Side-chain replacements in an antibody against a Tatumella histone acetyltransferase

The target was a histone acetyltransferase from Tatumella, possibly a single domain of it: MAVKYQKVDPQMDLFEVYKEHMQPFIQDLFGWDEQFQKQGFSRALRREDFRWVIIDDVKAGIIHRQAENENIKISLLVIFRQFQRRGYGYRLMTSLVDSTGAGKTLTWNCLKNNVPALALYDKIEATERTETDYFYCYTYQNPRLVRNQ

The starting antibody Fv, numbered sequentially along each chain, was: VH: EVQLVESGAEVKKPGASVKVSCKASGYRFTVGFMHWVRQAPGQRLEWMGWIDNRNGKTKYSQKFQDRVTITRDTSASTAYMELSSLRSEDTAIYYCARGLHRVFPNSNPITTFILDYWGQGTLVTVSS VL: QSALTQPASVSGSPGQSITISCTGTSSDIGDDDYISWFQQHPGKAPKLMLYDVSNRPSGVSSRFSGSKSGNTASLTISGLQAEDEADYYCSSYTSSNTVVFGGGTKLTVL

Folding the sequences together gives this model.
Amino acid sequence: MAVKYQKVDPQMDLFEVYKEHMQPFIQDLFGWDEQFQKQGFSRALRREDFRWVIIDDVKAGIIHRQAENENIKISLLVIFRQFQRRGYGYRLMTSLVDSTGAGKTLTWNCLKNNVPALALYDKIEATERTETDYFYCYTYQNPRLVRNQ
Amino acid sequence: EVQLVESGAEVKKPGASVKVSCKASGYRFTVGFMHWVRQAPGQRLEWMGWIDNRNGKTKYSQKFQDRVTITRDTSASTAYMELSSLRSEDTAIYYCARGLHRVFPNSNPITTFILDYWGQGTLVTVSS
Amino acid sequence: QSALTQPASVSGSPGQSITISCTGTSSDIGDDDYISWFQQHPGKAPKLMLYDVSNRPSGVSSRFSGSKSGNTASLTISGLQAEDEADYYCSSYTSSNTVVFGGGTKLTVL
């Protein structure tokens, strides 16, 4: 089944979705500062770039994507708890990789303590994984660019 | 109740080294940074460096980078600052102060310099 | 080592408002909002009064407020009281991952 996207509702509390998904990992590593997190969320993640992720005709999650020249950056990817363990994360990531056009890249980061997300991302054939102090950083580059020879 | 308790006052001769300790309690030590800030008599606050208590990474002020070493012992919840090749102008109160890791979405954590809790200060006197 | 520029002293009468400025380079302050203000009474460790330009820690009076415009941050104390007499320092987390302090401002309550 194809993955579909729909604009989120104007009244949806996107920060609370982010908090529910990320707070356990951030709290474990660093502690959670609500005011700092709200400020960072509003500065980094434009509301108009959020979409419902629709898989099997249900709103299974939320994604934030931002186009940056020849790159699509995934800044947030959430599969809601009631839809987890159904392969939806894998289907979503595979769909994002497959839709990455020639000459374009797809990037995303993951906290090193987010074990379930890392297990998912390690199944995806990313072109490169680098790291910072606390994140693994993934890049997929469409190989058709390499075939112009 | 977050507390930072520093080691006692020190009297040193020029050319010696001093190592000040800062024991943290009331929070999980590895969620934070420890900063070291000194203040000579009648002078301004002067930042010396920080350590990330989780991974041990340090950053030093350019002024002190050749003489300062900041370390930590996570099992003791204690940070240390060692200043070598002491001079009389190193006479000062040496403070530790807590910083916290903060994470924005999809970004590396930044060192926060909120410096919300401070040690009581350790007077180091260097006399010739 | 760079430093943030503060006035050496300011004064005010009880009940008045005063403002202390803190100016740096774009690399010291710039676009980021990582500005803190500290109060220090004689013989005491500094106390955090504001962080992230304008955020008050628990237990800090609403008489203390902060703002930033360009490379200049400001601390405003309204309803000035005798116990506000102290040294005040601004600080910034720089783009080079370092911390810089201002030279300090002595506040006298007349």
């Amino acid at each position: 089944m194809a993955v579909k996207y729909q604009k989120v509702d104007p009244q949806m509390d996107l920060f609370e979705v982010y908090k529910e998904h990320m707070q356990p990992f951030i709290q474990d590593l660093f502690g959670w500062d609500e005011q700092f997190q709200k400020q960072g969320f509003s500065r980094a993640l434009r509301r108009e770039d959020f979409r419902w992720v629709i898989i099997d005709d249900v709103k299974a999650g939320i994604i934030h994507r931002q186009a940056e020249n020849e790159n699509i950056k995934i800044s947030l990817l959430v599969i809601f708890r009631q839809f987890q363990r159904r392969g939806y994360g894998y289907r979503l990531m595979t769909s994002l990789v497959d839709s990455t056009g020639a000459g374009k890249t797809l990037t995303w980061n993951c906290l090193k303590n987010n074990v379930p997300a890392l297990a998912l991302y390690d199944k995806i054939e990313a072109t490169e994984r680098t790291e910072t102090d606390y994140f693994y950083c993934y890049t997929y580059q469409n190989p058709r660019l390499v075939r112009n020879q | 109740e977050v507390q930072l308790v520093e080691s006692g006052a020190e009297v040193k001769k020029p050319g010696a080294s001093v190592k000040v300790s800062c024991k943290a309690s009331g929070y999980r030590f590895t969620v934070g940074f420890m900063h070291w800030v000194r203040q000579a008599p009648g002078q301004r606050l002067e930042w010396m460096g920080w350590i990330d208590n989780r991974n041990g990474k340090t950053k030093y002020s350019q002024k002190f980078q050749d003489r300062v070493t900041i370390t930590r012992d996570t099992s003791a919840s204690t940070a240390y600052m060692e200043l070598s090749s002491l001079r009389s102008e190193d006479t000062a109160i040496y403070y530790c102060a807590r910083g916290l890791h903060r994470v924005f979405p999809n970004s590396n954590p930044i060192t926060t310099f909120i410096l919300d809790y401070w040690g009581q200060g350790t007077l180091v006197t260097v006399s010739s | 080592q760079s430093a943030l520029t503060q006035p050496a002293s300011v004064s005010g009468s009880p009940g008045q408002s005063i403002t202390i400025s803190c100016t740096g380079t774009s690399s010291d302050i710039g676009d980021d909002d990582y500005i803190s203000w500290f109060q220090q009474h004689p013989g005491k460790a500094p106390k955090l009064m504001l962080y992230d330009v304008s955020n008050r820690p628990s237990g800090v009076s609403s008489r203390f407020s902060g703002s930033k415009s360009g490379n200049t941050a400001s601390l405003t104390i309204s309803g000035l009281q005798a116990e506000d007499e102290a040294d005040y320092y601004c600080s910034s987390y720089t783009s080079s991952n370092t911390v810089v302090f201002g030279g300090g401002t002595k506040l006298t309550v007349l």

All structures were computed, and the effect of each replacement was inferred from those predictions rather than measured.

The first design put threonine in place of heavy Arg102 and methionine in place of heavy Asn108, both in CDR-H3. It was predicted to hold the target more loosely than the starting antibody, which remained the template. Arg102 had formed a salt bridge with target Asp33 and rested on target Phe36, while Asn108 had hydrogen-bonded to target Thr132 and touched target Phe135. Either loss may have mattered, but the new pose was too uncertain to tell.

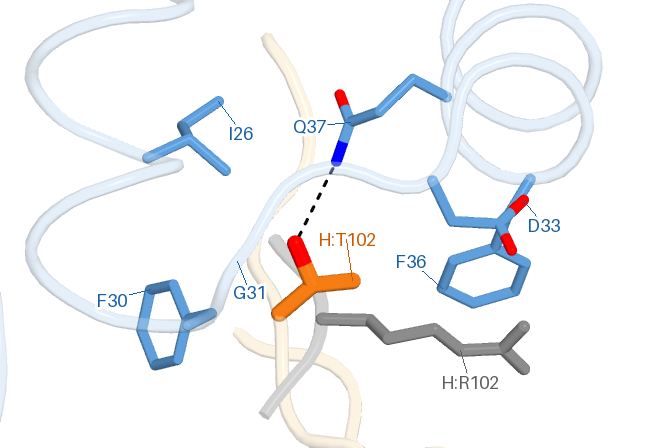
Threonine (orange) in place of heavy Arg102 (gray), with target residues including Asp33 and Phe36 in blue. Dashes in these pictures mark polar contacts in a single prediction; a bond that most other predictions lack is treated as absent in the text.

With aspartate in place of heavy Arg102 and valine in place of light Tyr34 in CDR-L1, predicted affinity stood below the template's. Tyr34 had only grazed target Phe36. No reliable pose emerged, although an acid replacing the partner of target Asp33 could plausibly have turned attraction into repulsion.

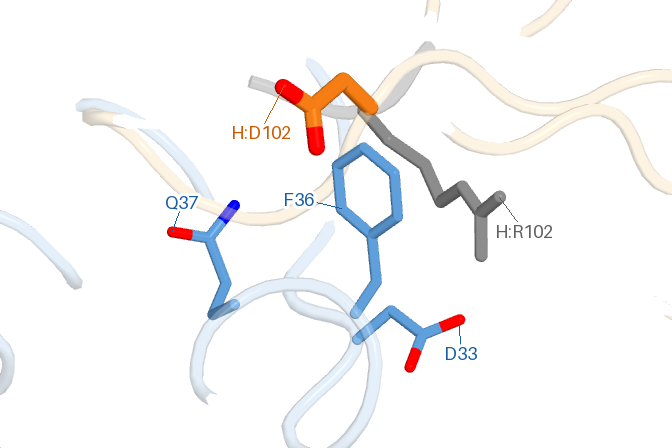
Aspartate in place of heavy Arg102, laid onto the template's pose beside target Asp33, Phe36 and Gln37.

Once glutamate stood in place of heavy Lys57 in CDR-H2 and proline in place of light Tyr51 in the framework, the antibody was expected to grip more loosely than the template. Lys57 had paired with target Asp133, and Tyr51 had brushed target Asp33 and Gln35. The charge reversal or a backbone distorted by proline could have been responsible; no dependable pose was available to distinguish them.

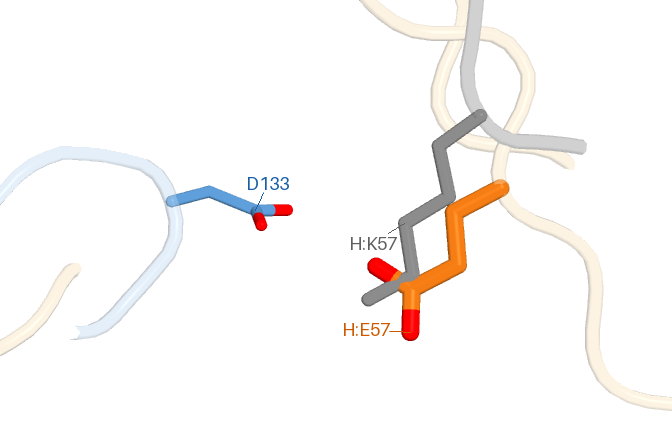
Glutamate in place of heavy Lys57, with target Asp133.

With tryptophan in place of both heavy Thr30 in CDR-H1 and heavy Val103 in CDR-H3, the modelled hold was about as firm as the template's. Trp30 stayed marginal, near target Asp28 and Leu29. Trp103 kept valine's contacts with target Ile26, Phe30 and Gln37 and also reached Met22 and Phe135. Other contacts came and went, with heavy Asn55 losing its hydrogen bond to target Tyr134. Gains and losses may have cancelled, and neither replacement was kept.

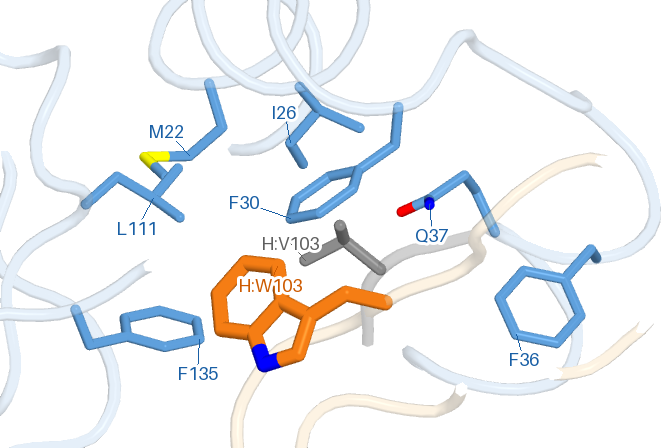
Tryptophan in place of heavy Val103, among target Met22, Ile26, Phe30 and Phe135.

Tyrosine in place of heavy Phe104 in CDR-H3 was classed by the prediction as roughly affinity-neutral, leaving the template unchanged. The ring still lay against target Gly40 but no longer against Phe36, and its added hydroxyl found no hydrogen-bond partner on the target. Heavy Val103 meanwhile took over from heavy Asn108 in touching target Phe135.

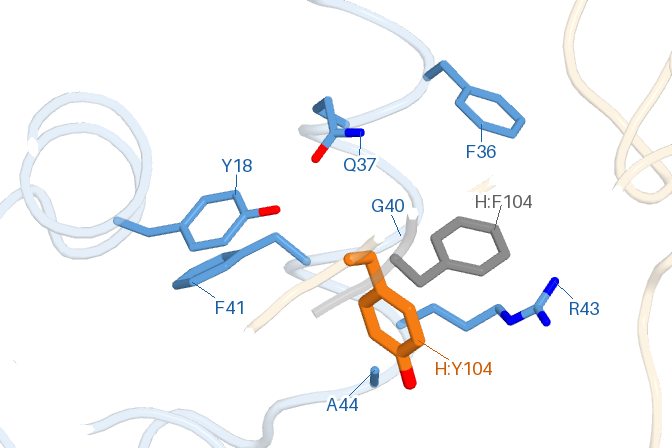
Tyrosine in place of heavy Phe104, near target Phe36, Gln37 and Gly40.

Glutamine in place of heavy Arg102, with threonine in place of heavy Val103, had essentially no computed effect on binding and was not carried forward. The pair removed the charge facing target Asp33 and made the side chain that had met target Ile26 and Phe30 more polar. The uncertain pose could not explain this tolerance, but the outcome suggested that the Arg102 salt bridge was dispensable.

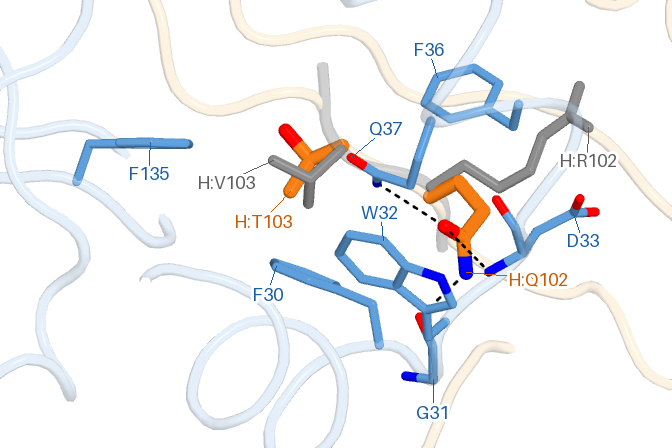
Glutamine and threonine in place of heavy Arg102 and Val103, with target Phe30, Asp33 and Phe36.

After tyrosine was put in place of heavy Arg28 in CDR-H1 and leucine in place of heavy Pro109 in CDR-H3, the antibody was predicted to hold on about as tightly as the template, which was retained. Arg28 had formed a salt bridge and a hydrogen bond with target Asp28, and Pro109 had nestled against target Phe30, Tyr134 and Phe135. Leucine might have supplied similar nonpolar contact, but the pose was unreliable.

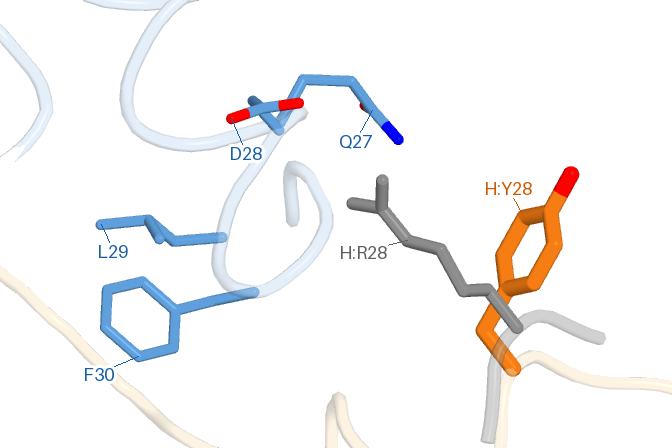
Tyrosine in place of heavy Arg28, with target Gln27, Asp28, Leu29 and Phe30.

With glutamate in place of heavy Arg102 and serine in place of heavy Asn108, computed affinity fell below the template's. The salt bridge to target Asp33 was no longer possible, and the shorter serine may not have reached target Thr132. Both acids at heavy position 102 had now accompanied poorer results, consistent with repulsion, though neither was tried alone or gave a trustworthy pose.

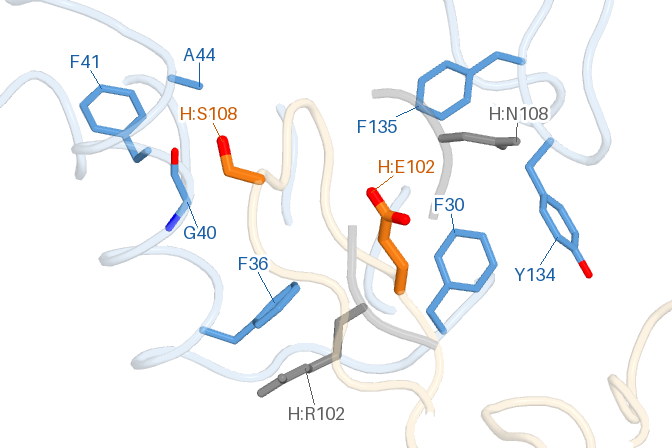
Glutamate and serine in place of heavy Arg102 and Asn108, laid onto the template's pose near target Phe36, Tyr134 and Phe135.

Once lysine stood in place of heavy Arg54 in CDR-H2 and glycine in place of heavy Pro105 in CDR-H3, the expected grip was far tighter, and this design became the template. Lys54 kept contact with target Tyr134 but gave up arginine's hydrogen bonds to the backbone of target Asp28 and Leu29. Pro105 had leaned on target Tyr18, Phe41 and Leu45, whereas Gly105 hydrogen-bonded to that tyrosine through its backbone. Neighbouring heavy Asn106 gained a backbone hydrogen bond to target Asn109. Glycine's flexibility and free amide hydrogen may have let the loop settle better, although the two replacements were never separated.

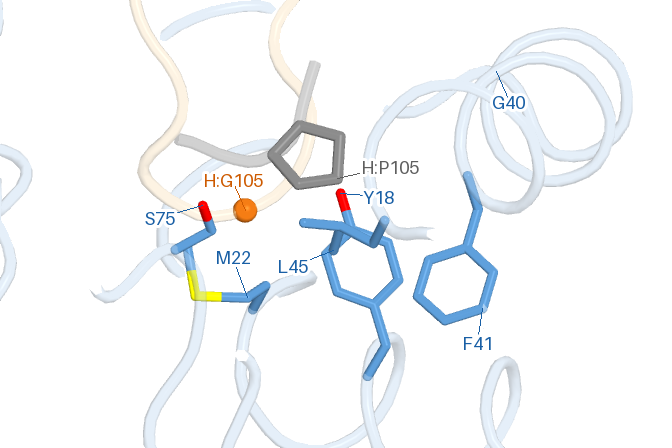
Glycine in place of heavy Pro105, near target Tyr18, Phe41 and Leu45.

The design with arginine in place of both heavy Gly105 and light Tyr51 was predicted to be affinity-reducing relative to this template. Arg105 kept the backbone bond and lay against target Tyr18, Leu45 and Ser75, but brought its positive charge close to target Lys73. Arg51 exchanged faint contacts with target Gln35 and Phe36 for a salt bridge to target Asp33. Repulsion, or loss of the aromatic ring, may have outweighed the added contacts.

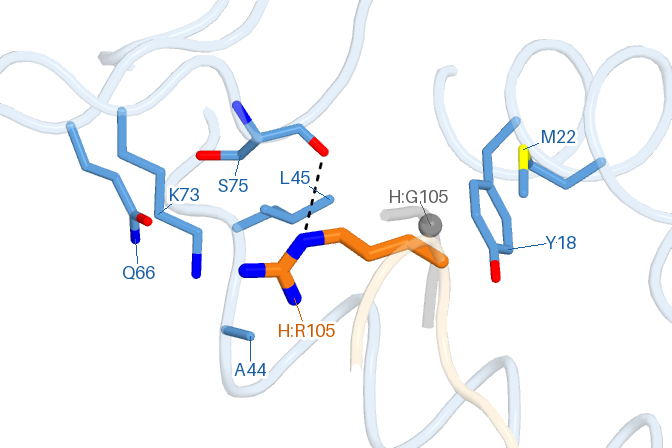
Arginine in place of heavy Gly105, with target Tyr18, Leu45, Lys73 and Ser75.

Glutamine in place of heavy Ser107 in CDR-H3 had a favorable computed effect on binding and entered the template. Serine had only skimmed target Leu45, Ser75 and Phe135. Glutamine settled against the first two and made a backbone hydrogen bond to target Lys73. As the sole replacement it earned the credit, probably because a longer, uncharged side chain filled space without repelling that lysine.

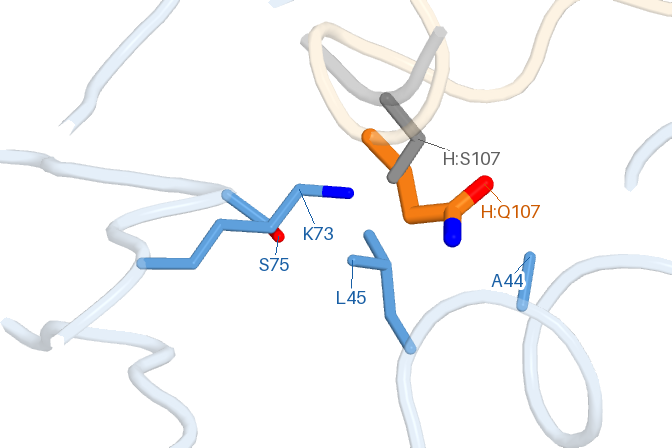
Glutamine in place of heavy Ser107, beside target Leu45, Lys73 and Ser75.

With glutamine in place of heavy Leu100 in CDR-H3 and tryptophan in place of light Tyr51, the antibody was predicted to hold on more tightly, and both replacements joined the template. Gln100 touched target Phe36 as leucine had, while heavy Arg102 lost contact with that ring. In the preceding template, Tyr51 had rested on target Phe36 and hydrogen-bonded to target Gln39. Tryptophan did both and also covered target Gln39 and Gly40, suggesting that a broader ring suited the helix surface left open by glycine.

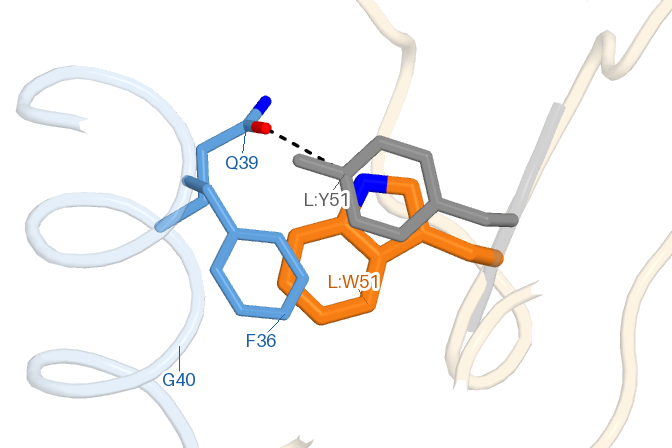
Tryptophan in place of light Tyr51, with target Phe36, Gln39 and Gly40.

With proline in place of heavy Asn108 and tyrosine in place of light Trp51, modelled affinity stood below the template's. Asn108 had by then only grazed target Phe135, and proline made no lasting contact. The pose shifted, and Tyr51 met target Asp33 instead of Phe36, Gln39 and Gly40. Heavy Thr30 and Val31 gained contacts with target Tyr134, but these apparently did not compensate, as heavy Gln100 also left target Phe36 and heavy Asn106 lost its backbone pairing with target Ser75.

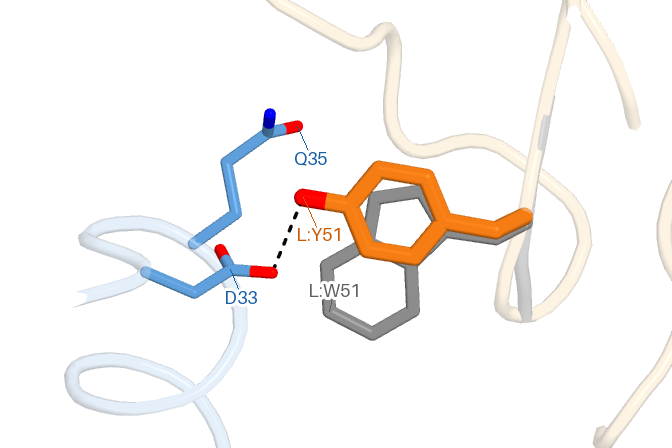
Tyrosine in place of light Trp51, with the template laid onto the new pose near target Asp33 and Gln35.

With tyrosine in place of light Trp51 as the only replacement, the predicted hold was far looser than the template's. Tyrosine hydrogen-bonded to target Gln35 and abandoned the patch that tryptophan had covered. Despite some gains elsewhere, heavy Gln100 again lost target Phe36, and heavy Asn106 lost target Ser75 and Phe135. This isolated the tryptophan's importance, at least alongside heavy Gln100, and suggested that it helped seat CDR-H3. The contacts did not explain why the same reversal cost less alongside heavy Pro108.

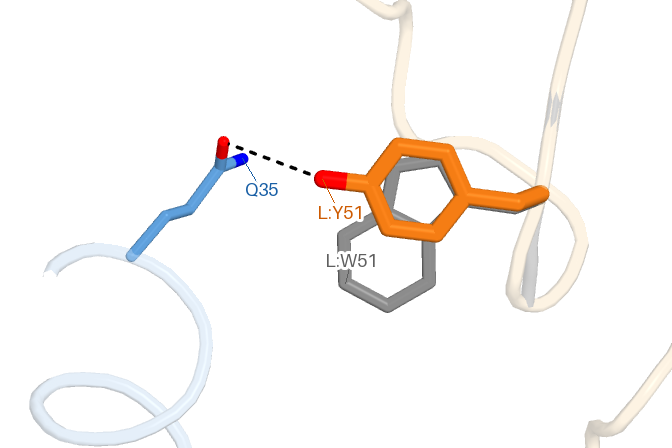
Tyrosine in place of light Trp51, with the template laid onto the new pose near target Gln35.

The best design overall was the twelfth, carrying heavy Lys54, Gln100, Gly105 and Gln107 with light Trp51. Its interface was modelled with confidence, and it was predicted to bind far better than the starting antibody: VH: EVQLVESGAEVKKPGASVKVSCKASGYRFTVGFMHWVRQAPGQRLEWMGWIDNKNGKTKYSQKFQDRVTITRDTSASTAYMELSSLRSEDTAIYYCARGQHRVFGNQNPITTFILDYWGQGTLVTVSS VL: QSALTQPASVSGSPGQSITISCTGTSSDIGDDDYISWFQQHPGKAPKLMLWDVSNRPSGVSSRFSGSKSGNTASLTISGLQAEDEADYYCSSYTSSNTVVFGGGTKLTVL

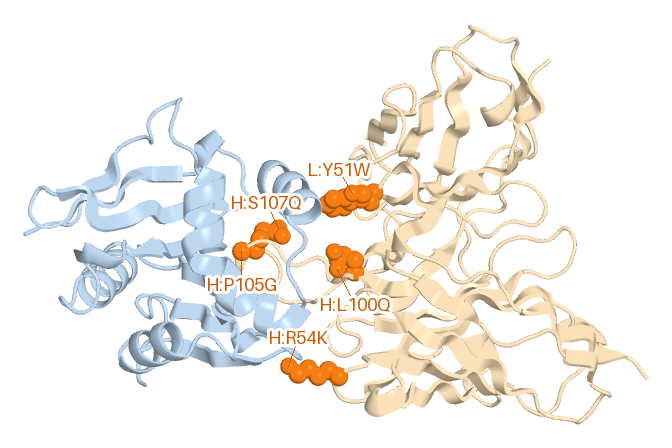
The final complex, with the target pale blue, the antibody pale orange and side chains differing from the start as orange spheres.

The predictions favored an interface carried by CDR-H3. Nonpolar heavy Val103, Phe104 and Pro109 met target Phe30, Phe36 and Phe135 respectively, while heavy residues 105 to 107 made backbone hydrogen bonds with target Tyr18, Ser75, Asn109 and Lys73. The clearest preferences were a long, neutral glutamine at heavy 107 and a broad tryptophan ring at light 51. Flexible glycine at heavy 105 was favored jointly with lysine at heavy 54. Salt bridges from heavy Lys57 to target Asp133 and from light Asp33 to target Arg43 were present at both start and finish.

Extra bulk at heavy 103, 104 or 109 brought no evident gain, and the predictions argued strongly against returning light 51 to tyrosine. More tentatively, since these came in pairs, they disfavored acids at heavy 57 or 102, replacements of heavy Asn108, proline or arginine at light 51, and a positive charge at heavy 105 beside target Lys73.